Interviewer: The target is a lipocalin-like domain-containing protein from Micromonosporaceae: MQRGTRQMSARVTRCRHHRSMDVEQVVGSFVVEIGFRQAWPFLGLCDNRPTPAQEARLYIDASWTLEVATSAKGTAGDDIAWLTAAIALNGRTIDTARVYDDGSLSLRTDTGITLVVSGELEPDTTGEAWRLTSWHSR

The starting minibinder is: MSLEEIVKKLVKVYEEAKDEIDEVKKEAKKKKKKKGMPDDEDEGENPKDIFYVFQSSSGDLFVKYILKSEDGEKYKLVKLTN

Backbone model:
């Protein structure tokens, strides 16, 4: 059966693209907060149910780009670039979330705005380039 | 109010808070040597949301940010939309 020709050697790679189930959990969520916690830019994400069961937060410590009609980009330490670009995400729903092989994160909204966060650490960073975490606010 | 006007006001508010933001970032840089990004389950008191935009139930956009005062830390709330 050709549908079962899932090559044997390919089977040893049980998680091909490391598309984390965690990042897929934000699909359908919408952006409710934009800012920074200490030195880290963040997006606050809320699930769209009437009584939200879970919220999430994305922290950024790497270069990012935000592609809309006019592209914007910056590093994690560029507060004005982040605030002025990311405000376009306010209220938007995440349609697609992907982690690429190089560790980059891509979030695309219902209106086609795409945020990409580099998976490469900044020279003065000793932690993660970005982190998506559960968040129980307020 | 246009997005451009909102952005201009947001930048103005950021500039008013810039000294406090810079101070908090200096302290956070010291802590990054040990730990990296904060986890919401690690500490309730350490990393603080120092500046962020949100939308109220009325649809207005606000920014909330930390100011230090003689009585400790307080948040200031500024409406970005008319």
């Amino acid at each position: 059966m050709q549908r079962g020709t899932r090559q044997m050697s390919a089977r040893v790679t049980r998680c091909r693209h490391h598309r984390s189930m965690d990042v897929e959990q934000v699909v359908g969520s919408f952006v409710v907060e934009i800012g920074f916690r200490q030195a880290w830019p963040f997006l606050g994400l809320c699930d769209n149910r009437p009584t939200p069961a879970q919220e999430a937060r994305l922290y950024i410590d790497a270069s990012w780009t935000l592609e809309v009609a006019t592209s914007a980009k910056g590093t994690a330490g560029d507060d004005i670039a982040w605030l002025t670009a990311a405000i376009a995400l306010n209220g938007r729903t995440i349609d697609t979330a992907r982690v690429y092989d190089d560790g980059s994160l891509s979030l695309r909204t219902d209106t086609g705005i795409t945020l990409v966060v580099s998976g490469e650490l900044e020279p003065d960073t000793t932690g993660e380039a970005w982190r998506l975490t559960s968040w129980h606010s307020r | 109010m246009s997005l451009e006007e909102i952005v201009k006001k947001l930048v103005k508010v950021y500039e008013e808070a810039k000294d406090e933001i810079d101070e908090v970032k200096k302290e956070a840089k010291k802590k990054k040597k040990k730990k990296g990004m904060p986890d919401d389950e690690d500490e309730g008191e350490n990393p603080k949301d120092i500046f962020y935009v949100f939308q109220s139930s009325s649809g207005d956009l606000f920014v909330k940010y930390i100011l230090k005062s003689e009585d400790g830390e307080k948040y200031k709330l500024v409406k970005l939309t008319n």

Designer: Every structure and every effect on binding here is a computed prediction, not a measurement.

Interviewer: What does the binder edit Lys29→Arg do?

Designer: It ranks about the same, so the starting design remains the template, the best design so far. The lysine, in the first helix, has no stable partner. Arginine reaches target Ala39 while binder Met37 loses target Ile60, with no evident net benefit.

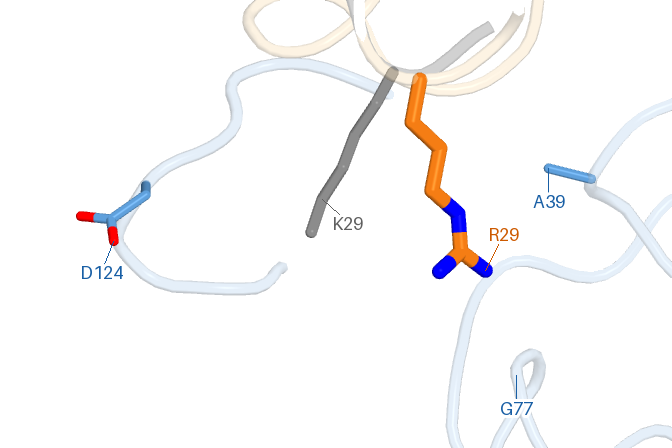
Lys29→Arg, with the old side chain in gray, the new one in orange, and target Ala39, Gly77 and Asp124 in blue. Dashes in these pictures mark polar contacts in a single prediction; the discussion ignores those that don't recur across predictions.

Interviewer: And Pro47→Glu?

Designer: The score is essentially unchanged. This loop position keeps its backbone hydrogen bond to target Arg37 and its contact with target Gln38, but stops resting against the arginine. The proline ring seems dispensable.

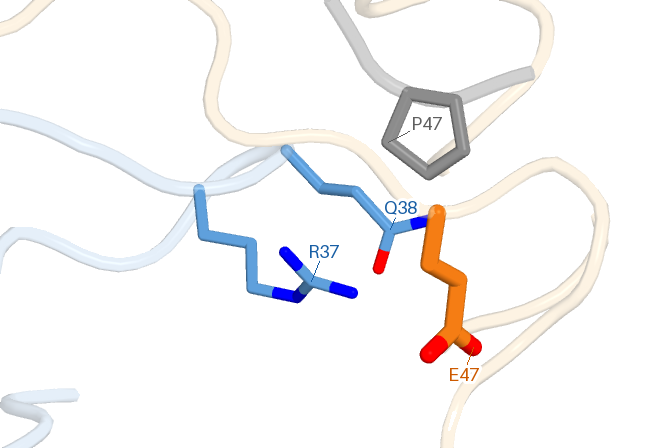
Pro47→Glu beside target Arg37 and Gln38.

Interviewer: What about Glu15→Lys?

Designer: It ties with the template. Both side chains only graze target Ile80 from the first helix, which may be why reversing the charge matters little.

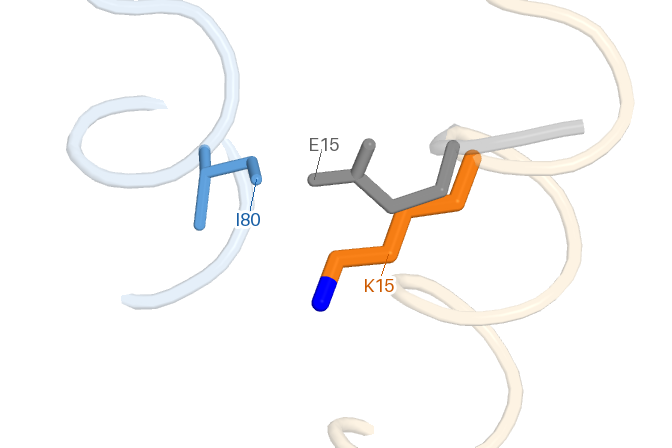
Glu15→Lys near target Ile80.

Interviewer: How does Pro38→Trp + Glu41→Asp fare?

Designer: It performs comparably in silico. In the loop, tryptophan keeps proline's contacts with target Tyr59 and Arg131 but trades Arg37 and Trp40 for His18 and Glu128. Neighboring binder Met37 loses some packing, so gains and losses may cancel. Neither acid at binder position 41, in the second helix, engages the target steadily.

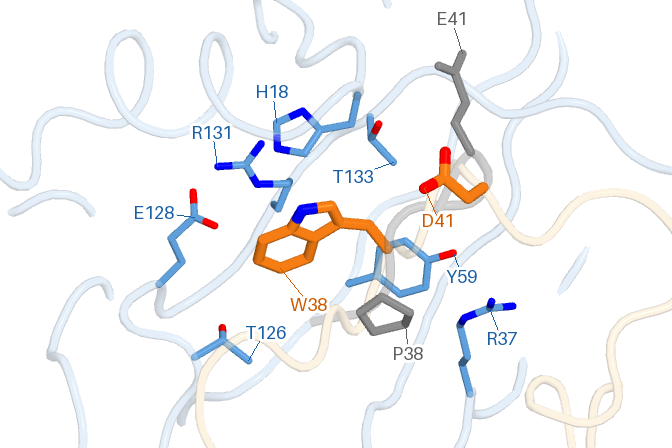
Pro38→Trp + Glu41→Asp with target His18, Arg37, Tyr59, Glu128 and Arg131.

Interviewer: What comes of Lys48→Gln?

Designer: The ranking holds steady. This loop residue pairs with target Gln38 through a hydrogen bond between backbones, which either side chain allows.

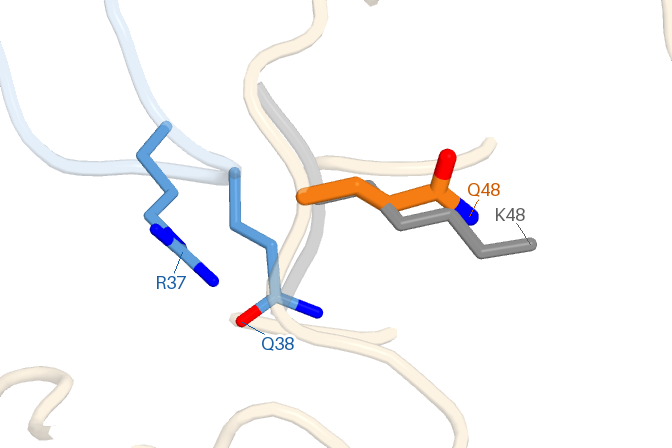
Lys48→Gln next to target Arg37 and Gln38.

Interviewer: And Gly36→Val + Pro38→Ser?

Designer: It is predicted to bind about as well. Valine, like glycine, only brushes target Trp40. Serine gives up proline's packing against target Arg37, Trp40 and Tyr59, suggesting that those loop contacts contribute little in this template.

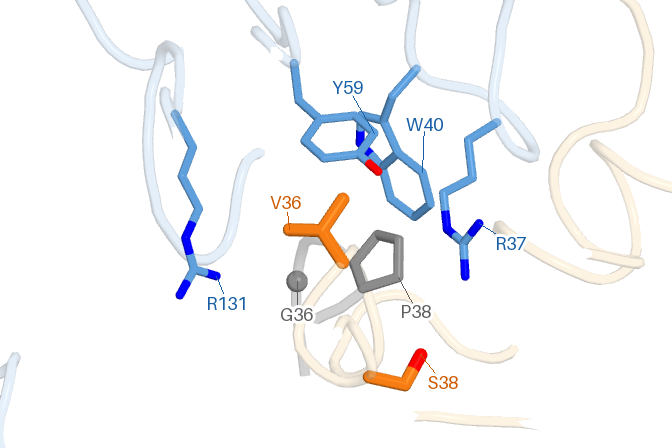
Gly36→Val + Pro38→Ser, with the old binder overlaid on the new pose, near target Arg37, Trp40, Tyr59 and Arg131.

Interviewer: What happens with Val7→Asn?

Designer: It comes out level. Asparagine preserves the first helix's contact with target Thr84 and adds a hydrogen bond to that residue's backbone. A polar group must shed water to form such a bond, which may offset the gain.

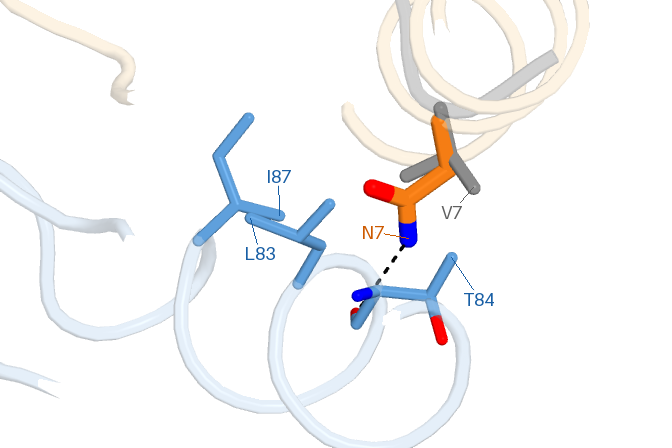
Val7→Asn, with the old binder overlaid on the new pose, near target Leu83, Thr84 and Ile87.

Interviewer: How about Glu15→Gln?

Designer: It makes no appreciable difference to the score. The faint contact with target Ile80 disappears. Negative, positive and neutral side chains all rank alike here, as expected for a peripheral position.

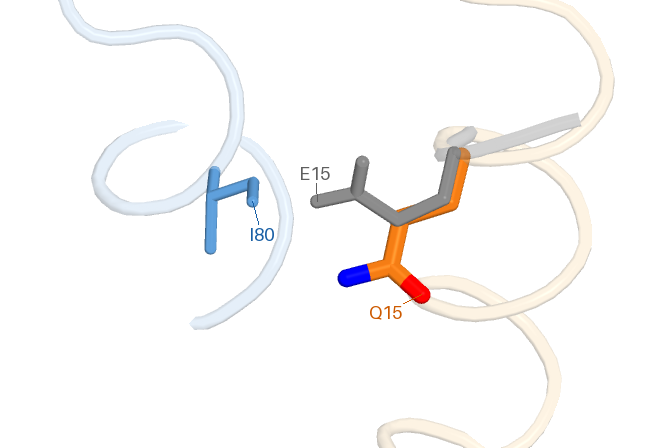
Glu15→Gln near target Ile80.

Interviewer: What does Tyr14→Gln + Lys32→Arg give?

Designer: A far poorer predicted binder. From the first helix, tyrosine lies against target Phe36, Asp79, Ile80 and Leu83 and hydrogen-bonds to Asp79, whereas glutamine retains only Ile80. In the loop, arginine gains contact with target Trp40 and a salt bridge to Asp61, both of which lysine lacks. Losing the aromatic ring is the likelier cause, though this variant cannot separate the edits.

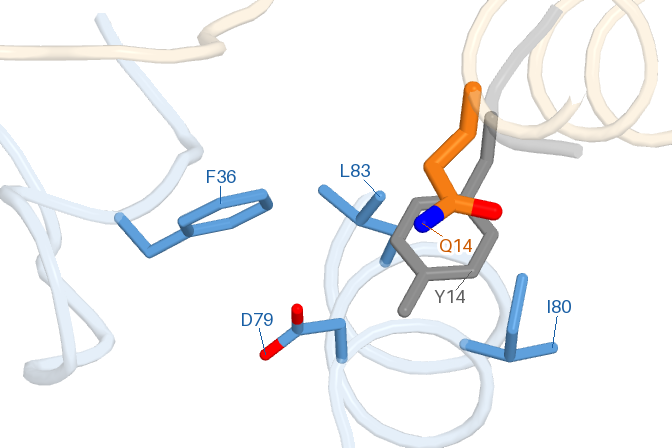
Tyr14→Gln among target Phe36, Asp79, Ile80 and Leu83.

Interviewer: And Lys33→Leu?

Designer: It ranks alongside the template. The loop lysine has no lasting contact, and leucine merely skims target Asp124 and Thr126, polar residues that probably offer it little.

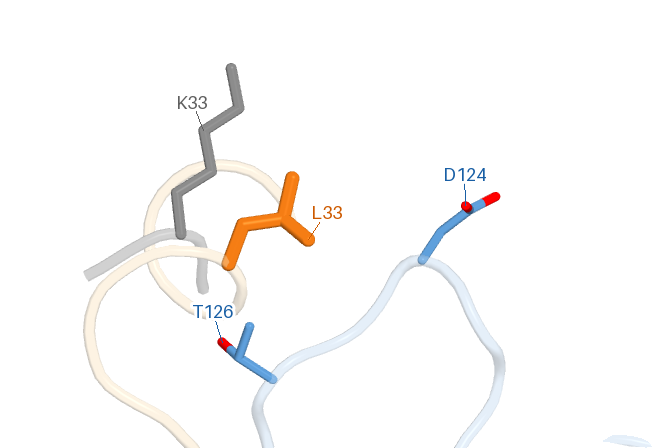
Lys33→Leu beside target Asp124 and Thr126.

Interviewer: Where does Tyr14→Thr + Phe51→Ser land?

Designer: It underperforms in silico. Of tyrosine's partners, threonine keeps only target Ile80. In the binder's first strand, serine maintains the backbone pairing and contact with target Phe36 but loses Leu83. Both edits take a ring away from the same hydrophobic patch, so either could contribute.

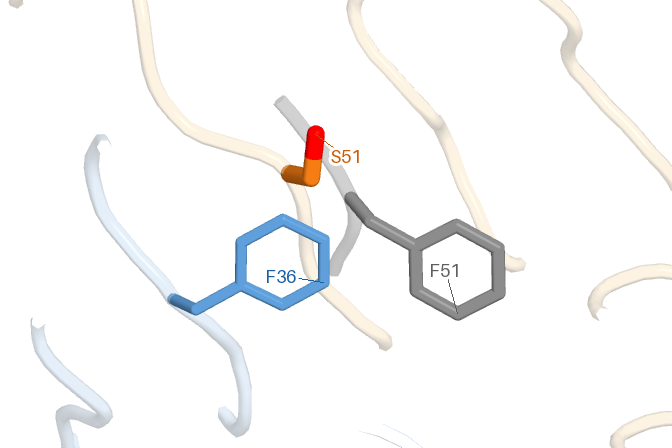
Phe51→Ser, with the old binder overlaid on the new pose, beside target Phe36.

Interviewer: What about Ile50→Gly + Val53→Ile?

Designer: It ranks better and becomes the template. In the strand, Ile53 keeps the backbone hydrogen bond with target Ile34, and its extra carbon comes with new packing against that residue. Gly50, in the loop, loses isoleucine's backbone bond to target Phe36 and most of its contact. Binder Asp49 meanwhile exchanges salt bridges with target Arg37 and Arg57 for a backbone bond to Gln38. Tighter strand packing, a more flexible loop, or both could be responsible.

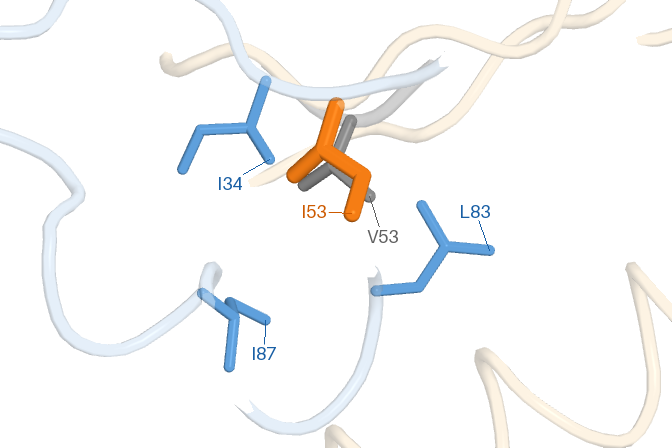
Val53→Ile with target Ile34, Leu83 and Ile87.

Interviewer: How does Val11→Ile do on that template?

Designer: It scores much the same and is not kept. The longer side chain reaches from the first helix to target Thr84 as well as Ile80, but the broader contact brings no predicted advantage.

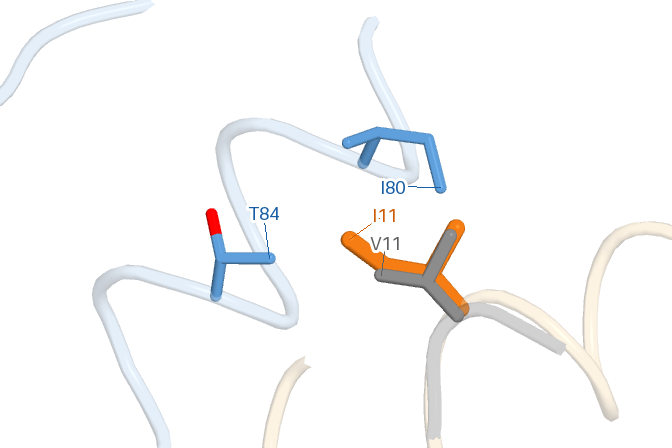
Val11→Ile near target Ile80 and Thr84.

Interviewer: And Tyr52→Ile?

Designer: It outperforms the template in silico and is carried forward. Both side chains meet target Glu33 and Phe42 from the strand, so the local contacts do not explain it. Elsewhere, binder Asp40 gains hydrogen bonds to target Ser134 and binder Val24 meets target Gln38, while binder Pro47 and Asp49 lose backbone bonds to target Arg37 and Gln38, respectively. Beta-branched residues favor strands, so isoleucine may help settle a somewhat different fit.

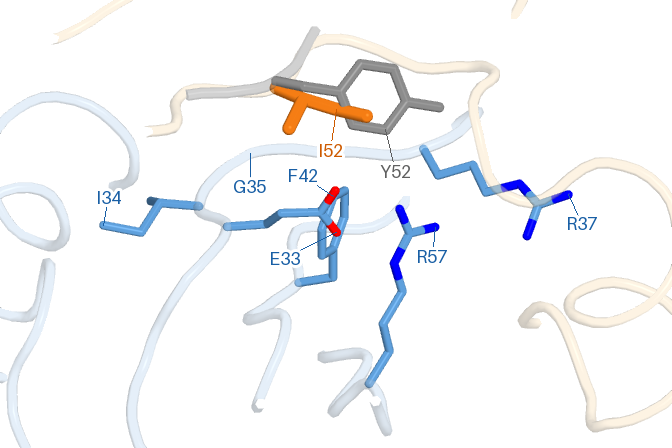
Tyr52→Ile with target Glu33, Ile34, Gly35, Arg37, Phe42 and Arg57.

Interviewer: What does Gly36→Ala + Asp40→Ser do?

Designer: It is inferior by the score. Alanine, like glycine, makes only glancing contact from the loop. In the second helix, serine touches target Trp135 but lacks aspartate's hydrogen bonds to Ser134 and contact with His136. Binder Glu43 also loses its salt bridge to target Arg37. A disrupted polar network is plausible, though the alanine may share the blame.

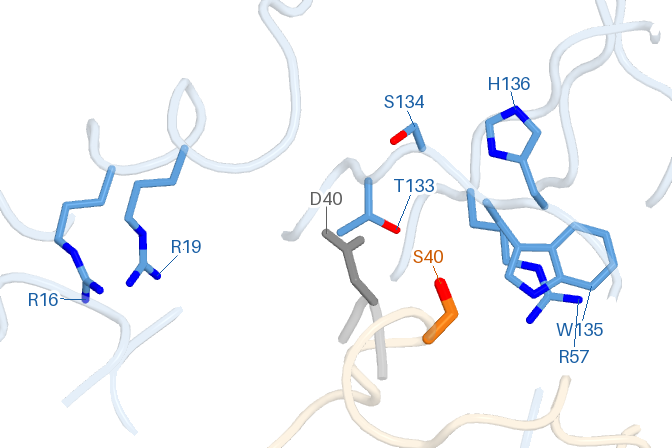
Asp40→Ser near target Thr133, Ser134, Trp135 and His136.

Interviewer: How about Met37→Tyr + Ile53→Val?

Designer: It is predicted to bind worse. Tyrosine occupies the loop methionine's site among target Trp40, Tyr59 and Trp130, adding hydrogen bonds to the target backbone but dropping the bond to Arg131. Valine still pairs with and touches target Ile34. Farther off, binder Leu10 loses target Leu83, and binder Asp40 loses its bonds to target Ser134. The rigid ring may shift the fit, or the smaller strand residue may fill its space less well.

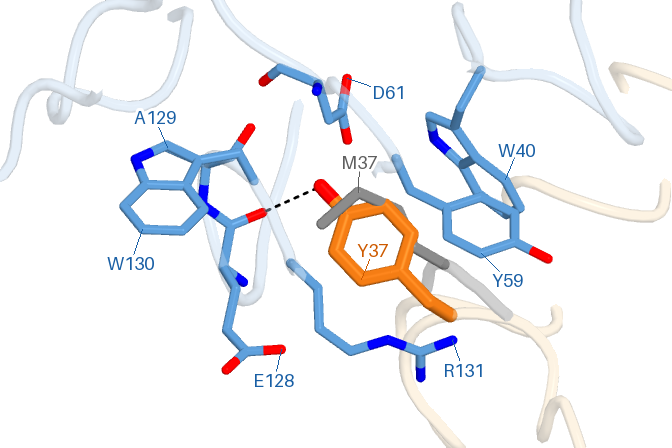
Met37→Tyr among target Trp40, Tyr59, Asp61, Glu128, Ala129, Trp130 and Arg131.

Interviewer: What comes of Leu3→Gln + Tyr14→Leu?

Designer: It ranks far worse. Binder position 3, early in the first helix, stays at the fringe near target Ile87. Leu14 retains target Ile80 and Leu83 but loses Phe36 and Asp79, and binder Asp40 loses its bonds to target Ser134. Hydrophobicity alone seems insufficient at position 14, although the edit is not isolated.

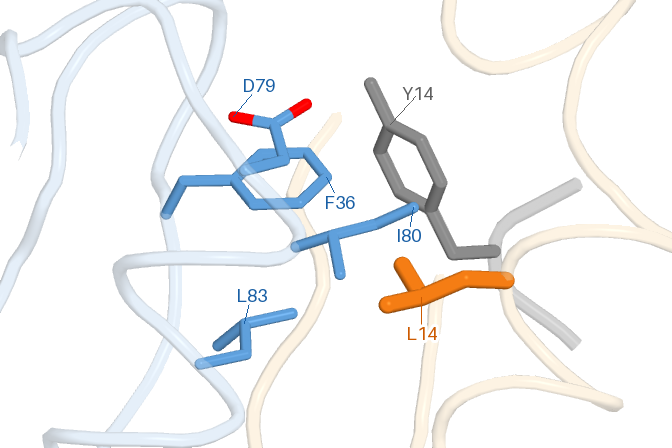
Tyr14→Leu with target Phe36, Asp79, Ile80 and Leu83.

Interviewer: And Tyr14→Ala?

Designer: It is a much poorer predicted binder. Alanine scarcely reaches target Ile80 and Leu83 and loses Phe36 and Asp79 altogether. Binder Val11 also parts from target Ile80, and binder Asp40 loses its bonds to target Ser134. This single edit ties the drop to the tyrosine, which probably anchors the helix.

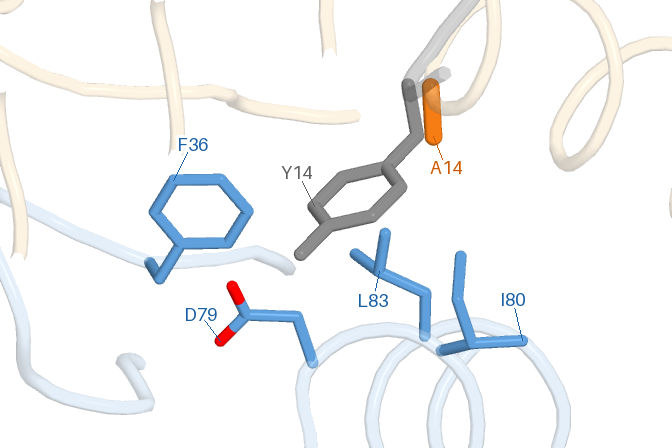
Tyr14→Ala facing target Phe36, Asp79, Ile80 and Leu83.

Interviewer: Which design ranks best overall?

Designer: The one carrying Ile50→Gly + Tyr52→Ile + Val53→Ile. It ranks far better than the start, and its interface is predicted with confidence: MSLEEIVKKLVKVYEEAKDEIDEVKKEAKKKKKKKGMPDDEDEGENPKDGFIIFQSSSGDLFVKYILKSEDGEKYKLVKLTN

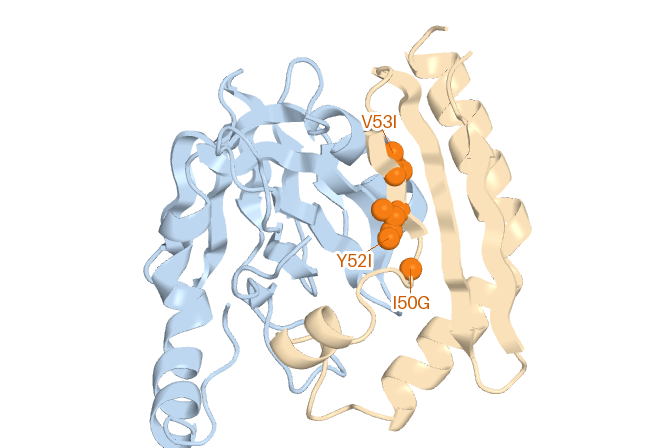
The whole final complex, with the target in pale blue, the binder in pale orange, and side chains that differ from the start as orange spheres.

Interviewer: What does this target want from a binder?

Designer: The predictions favor tyrosine at binder position 14, combining a ring against target Phe36, Ile80 and Leu83 with a hydrogen bond to Asp79. They also favor a binder strand paired with the backbone of target Ile34 and Phe36, carrying hydrophobic Phe51, Ile52 and Ile53 after a flexible Gly50. Within that stretch, only Ile52 has its benefit isolated.

With less certainty, since the evidence comes from paired edits, they favor a pliable methionine at binder position 37 among target Trp40, Tyr59 and Trp130, and an aspartate at binder position 40 to hydrogen-bond with target Ser134.

They argue against replacing binder Tyr14 with smaller, nonaromatic side chains, whether polar or hydrophobic. They also show little reward for changing charge at binder positions 15 and 48, or for adding marginal contacts at 29 and 33.